# Editing a helical minibinder against a phage gp36-like protein

The target, a phage gp36-like protein from Chloroflexota: MDRTAALSFLQQEYRELAIEAKFTPEQTADAYSTAIDMSLRHLGVAEQDLPTASVAQADTLKFIALLNYYALKRFSRLLAIRFDVELPGPVKASRSQAFDRVQMLLKDAEAELAGLDIQVGGQTTQGFQLGRLQLDFLEPGLASGSEF

The starting design, a 94-residue minibinder: SIENMSDAQGIQLWRLQRELRWTRADIAYVRSALVRVTRQKRRAIRKARASGGGEAAKYRERVRYLRRTLRKLRQELRKLQREEIRIQRQIAAL

All structures and outcomes described here came from model predictions, not from experiments.

The binder laid its first helix across a site with two distinct parts. On the helical part of the target, binder I11, L13 and W14 covered a largely hydrophobic patch around target F9, L61 and I64. Binder R15, R18 and R21 met the acidic side chains of target E13 and D108, and binder W22 lay against target L105, D108, L130 and R132.

The other part was a long loop near the target's C-terminus. Its L133, L135 and L142 met the far end of binder helix 1, while its F137 rested against T69, K72 and L73 of binder helix 2. Each candidate was made by editing the incumbent, meaning the best binder so far, and was compared with it.

## G10→H

G10→H, early in helix 1, was predicted to be advantageous. The glycine had only grazed target T60, L61 and I64, whereas the histidine settled against T60. Binder M5 also gained a backbone hydrogen bond to target Q57, although binder I11 lost contact with target I64. The new side chain probably filled space that glycine had left empty, and replacing a flexible glycine may have steadied the helix too. This candidate became the incumbent.

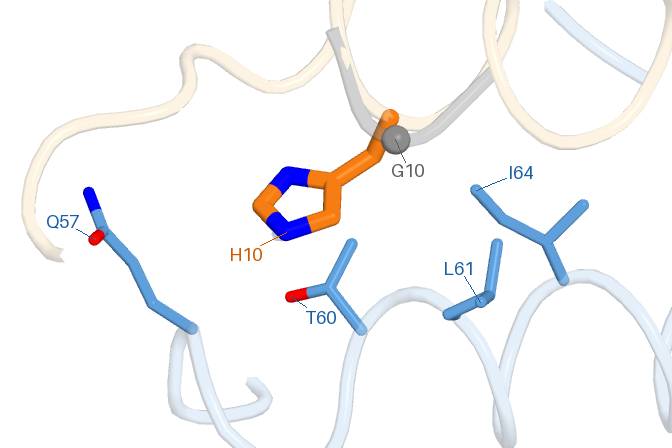
G10→H beside target Q57, T60, L61 and I64, with the old side chain in gray, the new one in orange and target residues in blue. Here and below, any dashes link polar atoms that lie close in one sampled model; the description keeps to bonds found in a majority of the models.

## M5→Y and Y29→E

Together, M5→Y and Y29→E were predicted to be tolerated, without gain, and the incumbent stayed. Position 5, in the binder's opening loop, kept its hydrogen bond to target Q57, as a backbone interaction can when the side chain changes. In helix 1, Y29 had leaned on target L133 and A143 and hydrogen-bonded to the A143 backbone. Glutamate retained only the L133 contact, suggesting that the link to A143 was dispensable.

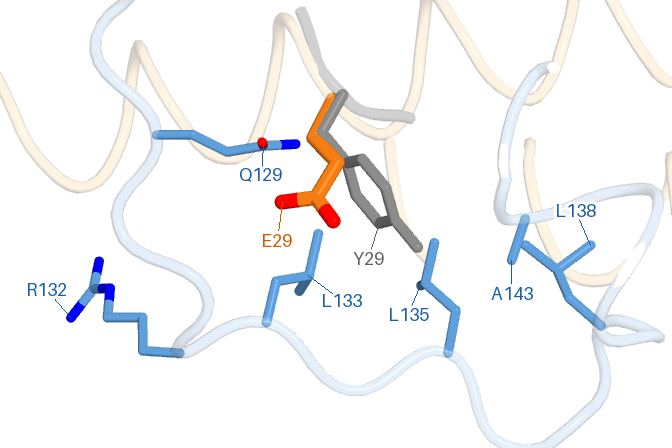
Y29→E with target loop residues including L133, L135 and A143.

## Y29→F and L73→I

The calculation was indifferent to Y29→F with L73→I, so neither was kept. Lacking the tyrosine hydroxyl, F29 gave up the hydrogen bond to target A143 and lay against target L133 and L135. On helix 2, I73 preserved the leucine's contact with target F137 and also reached L138. These conservative edits seemed to exchange one serviceable hydrophobic fit for another.

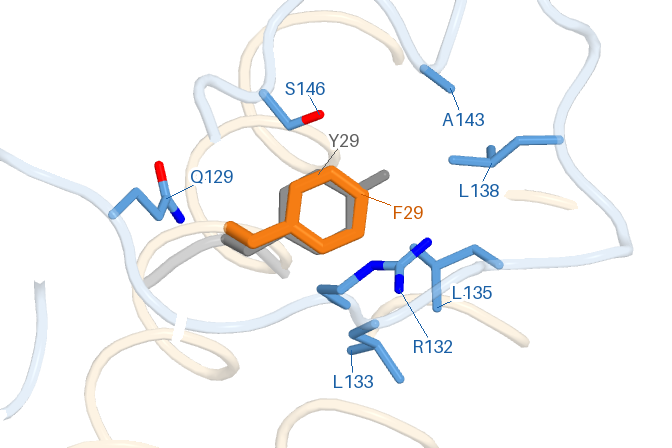
Y29→F among target residues including L133, L135, L138 and A143.

## R18→N and V30→L

Combining R18→N and V30→L in helix 1 was predicted to be severely damaging. R18 had formed a salt bridge with target E13, and V30 had brushed target L133 and L135. The edited binder could not be placed reliably, leaving no new contacts to interpret. Asparagine is short and neutral, so loss of the salt bridge was a plausible cause, but the larger leucine may also have contributed.

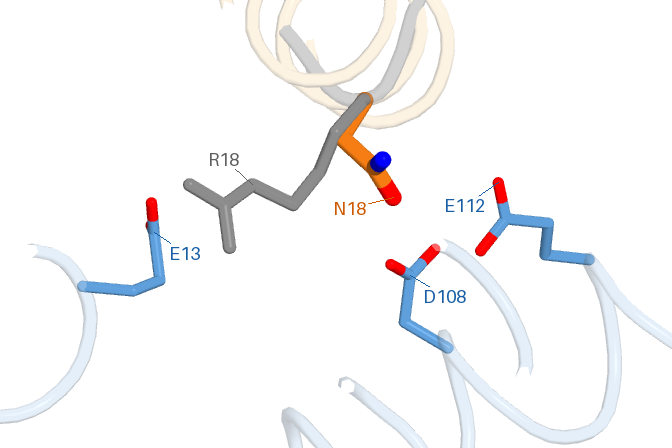
R18→N, laid onto the incumbent's pose, with target E13, D108 and E112.

## W14→M and W22→M

The candidate carrying W14→M and W22→M was strongly disfavored by the calculation. W14 had nestled among target F9, E13, I64 and N68 and hydrogen-bonded to E112, while W22 had covered target L105, D108 and L130. With methionines there, no dependable binding mode emerged. Methionine is hydrophobic but lacks the broad face and NH donor of an indole, so greasiness alone was apparently insufficient at one or both positions.

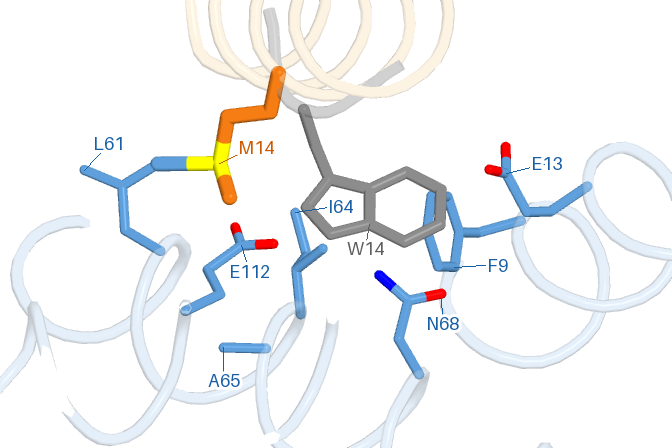
W14→M with target residues including F9, E13, I64, N68 and E112.

## V37→F

V37→F was predicted to be tolerated but brought no advantage. Toward the end of helix 1, the valine had touched target L142. Phenylalanine met target L138 instead, and binder Q40 lost its own contact with L142. Trading one loop leucine for another appeared to be an even exchange, and the valine stayed.

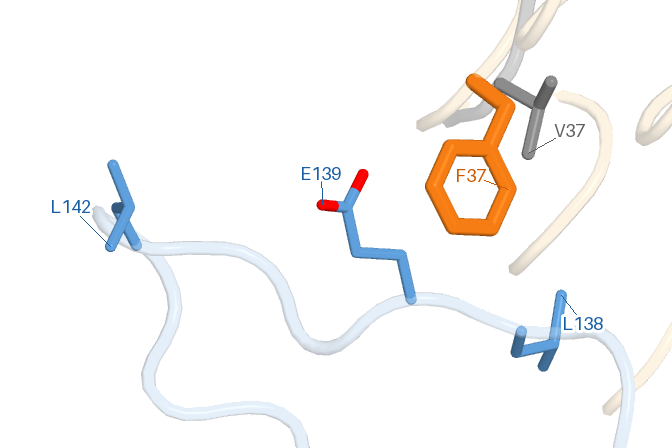
V37→F near target L138, E139 and L142.

## E3→Y and V37→W

Pairing E3→Y with V37→W was neither favored nor disfavored. Near the binder's N-terminus, E3 had only skimmed target Q57, and the tyrosine rested on target A58. W37, like the phenylalanine before it, switched from target L142 to L138. Extra aromatic surface at the ends of the interface seemed to buy little, and the incumbent stood.

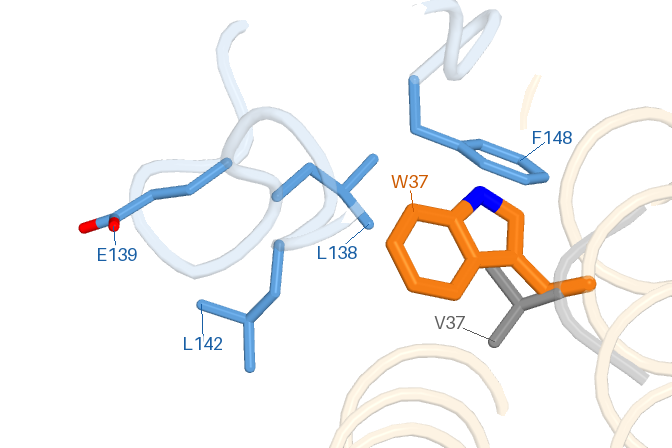
V37→W with target L138, E139, L142 and F148.

## K72→L and E76→M

The calculation heavily disfavored K72→L with E76→M, both in helix 2. K72 had lain against target F137, and E76 against target L133 and L135. Afterward the binder sat differently: L72 had no consistent partner, and M76 reached target I81, F128 and L130. Lysine and glutamate can pack through their carbon stems while their charged tips stay in water. Making both hydrophobic may have encouraged a competing, poorer arrangement, though the effects of the two edits could not be separated.

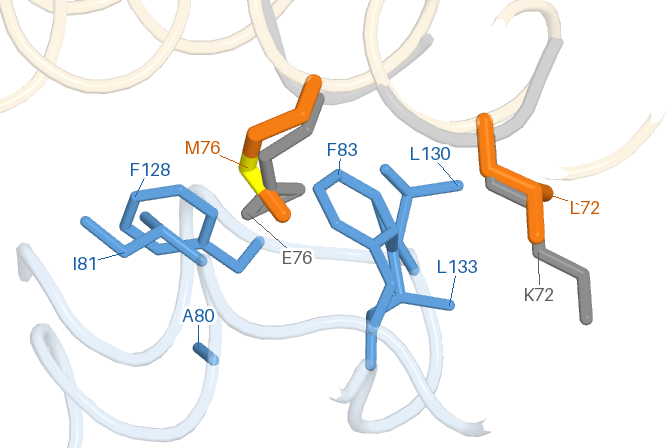
E76→M and K72→L, with the old binder laid onto the new pose near target residues including I81, F128, L130 and L133.

## A25→G and Y29→N

A25→G with Y29→N was favored by the calculation. A25 had made glancing contact with target L130, and the glycine lay lightly along target Q129, L130 and G131. N29 exchanged the tyrosine's contacts with target L133 and A143 for one with G145.

Elsewhere, binder D26 came against target G131, binder W14 reached target L61, and binder H10 gained a hydrogen bond to the target Q57 backbone, while binder E76 lost target L135. Smaller side chains may have let helix 1 and the target loop settle together, outweighing glycine's usual cost in a helix. Neither edit was tested alone, so the credit belonged to the pair. Both joined H10 in the new incumbent.

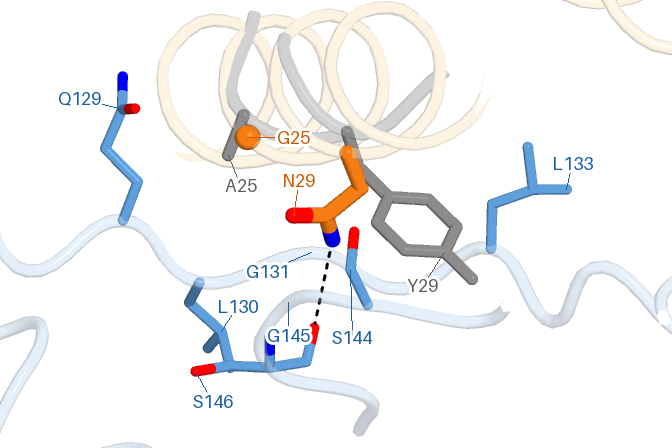
Y29→N and A25→G beside target loop residues including Q129, L130, G131 and G145.

## R86→S

R86→S was predicted to be neutral and was not carried forward. Neither arginine nor serine made a lasting contact with the target from this position late in helix 2, which probably explained why removing the charge mattered so little.

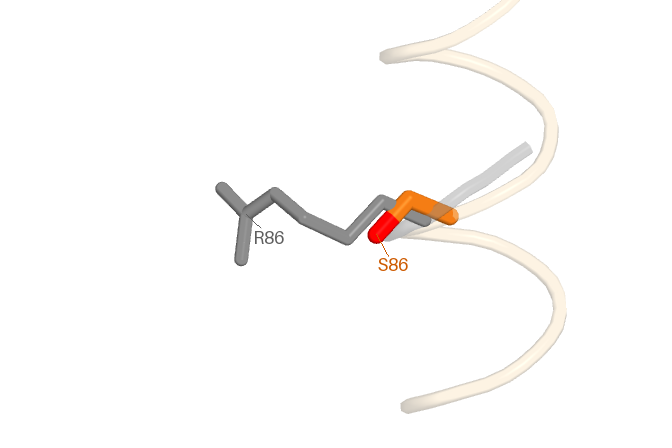
R86→S, with no target residue close enough to be drawn.

## D7→N and I11→Y

D7→N together with I11→Y was predicted to be highly damaging. At the start of helix 1, D7 had touched target M1, and I11 had fitted against target M1 and F9. The candidate's position on the target was too uncertain to read. Tyrosine may have been too bulky for the isoleucine's place, the aspartate's charge may have mattered, or both.

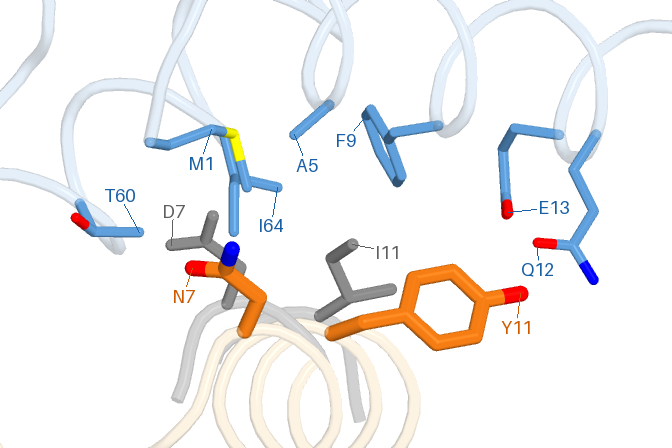
I11→Y and D7→N, laid onto the incumbent's pose, with target residues including M1, A5, F9 and I64.

## W14→H and S32→H

The helix 1 edits W14→H and S32→H were sharply disfavored. In the incumbent, W14 spanned target F9, E13, L61, I64 and N68 and hydrogen-bonded to E112, whereas S32 scarcely reached target S144. The edited binder gave no trustworthy placement. Histidine can donate a hydrogen bond but covers much less surface than tryptophan. That made position 14 the likelier culprit, in keeping with the methionine candidate, although crowding at position 32 could not be excluded.

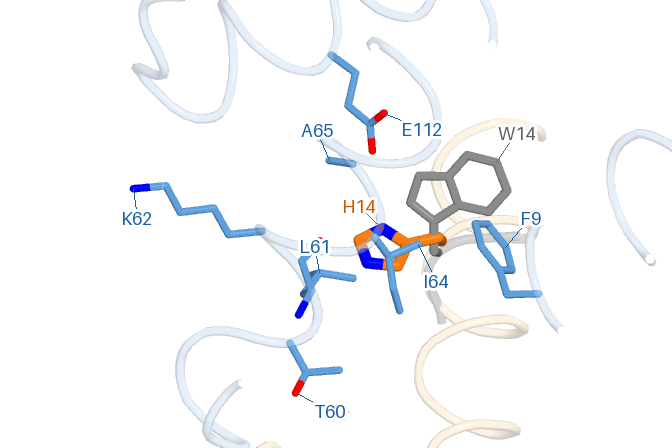
W14→H, laid onto the incumbent's pose, with target residues including F9, L61, I64 and E112.

## D7→L

On its own, D7→L was predicted to be very damaging. Leucine touched target M1 as aspartate had, but binder I11 lost M1 and binder H10 lost its hydrogen bond to the target Q57 backbone. Farther along, binder R36 moved from target S144 to G145. These modest changes did not fully explain so large an effect. A negative charge tends to stabilize the first turn of a helix, so D7 may have helped hold its neighbors in place.

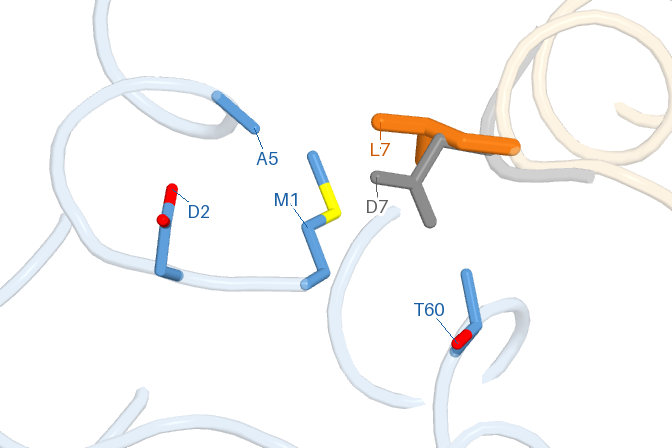
D7→L beside target M1, D2, A5 and T60.

## M5→Q and D7→P

M5→Q with D7→P was strongly disfavored by the calculation. M5 had supplied a backbone hydrogen bond to target Q57, and D7 the contact with target M1. No reliable complex was obtained for the candidate. Proline restricts the backbone and, like asparagine and leucine, removes the negative charge. Position 7 was the stronger suspect, since position 5 had earlier accepted tyrosine, but the pairing left that unproven.

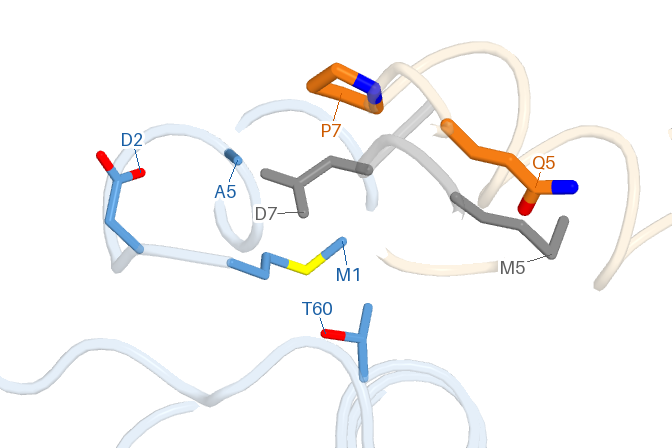
D7→P and M5→Q, laid onto the incumbent's pose, with target M1, D2, A5 and T60.

## Q40→H

The calculation treated Q40→H as tolerated, with no net benefit. Histidine turned a marginal contact between helix 1 and target L142 into a fuller one, while binder R36 stopped resting against target S144. The changes may have offset each other, and the glutamine was retained.

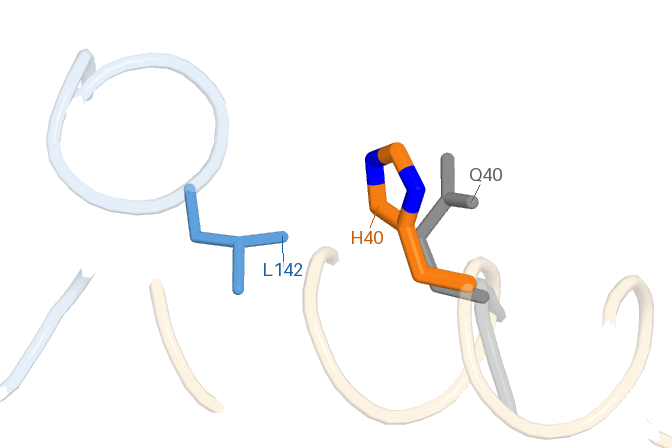
Q40→H next to target L142.

## E3→T

E3→T was predicted to make essentially no difference and was not adopted. Threonine, like glutamate, only grazed target Q57 from the binder's opening loop, and binder R36 lost its packing against target S144. As with tyrosine earlier, the side chain at position 3 seemed to matter little.

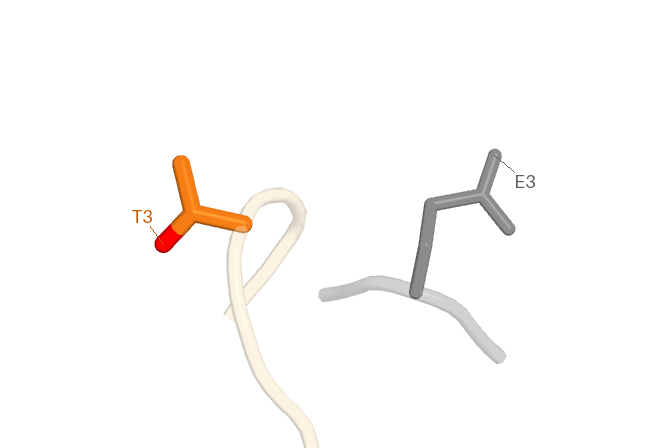
E3→T, with the old binder laid onto the new pose and no target residue near enough to be drawn.

## The design with G10→H, A25→G and Y29→N

The best design overall carried G10→H, A25→G and Y29→N. The calculation favored it greatly over the starting design, and its interface was predicted with confidence.

Its sequence: SIENMSDAQHIQLWRLQRELRWTRGDIANVRSALVRVTRQKRRAIRKARASGGGEAAKYRERVRYLRRTLRKLRQELRKLQREEIRIQRQIAAL

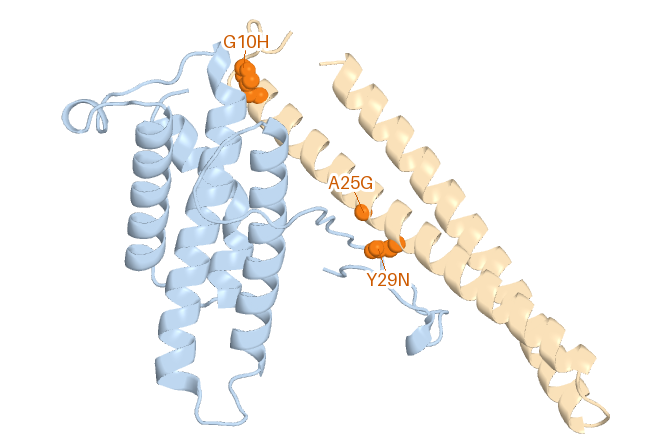
The whole final complex, with the target in pale blue, the binder in pale orange and the side chains that differ from the start as orange spheres.

## What this target wants from a binder

On the target's helical surface, the predictions favored broad hydrophobic side chains bordered by positive charge. Binder W14 and I11 covered the patch around target F9, and binder W22 bridged target L105 and L130. Binder R15 and R18 paired with target E13, and binder R21 with target D108 and E112. The case for keeping I11, W14, R18 and W22 rested on their contacts and on paired edits. Single edits showed that histidine was preferred to glycine at binder position 10, and aspartate strongly preferred to leucine at position 7.

Along the target's loop, the predictions favored the small pair G25 and N29, with binder D26 and R36 hydrogen-bonding to the loop backbone and binder T69, K72, L73 and E76 gathered around target F137. Substitutions at binder positions 3, 37, 40, 73 and 86 offered no predicted gain. The calculation argued against shrinking the tryptophans, removing the charge at 7 or 18, enlarging I11, or making K72 and E76 hydrophobic together.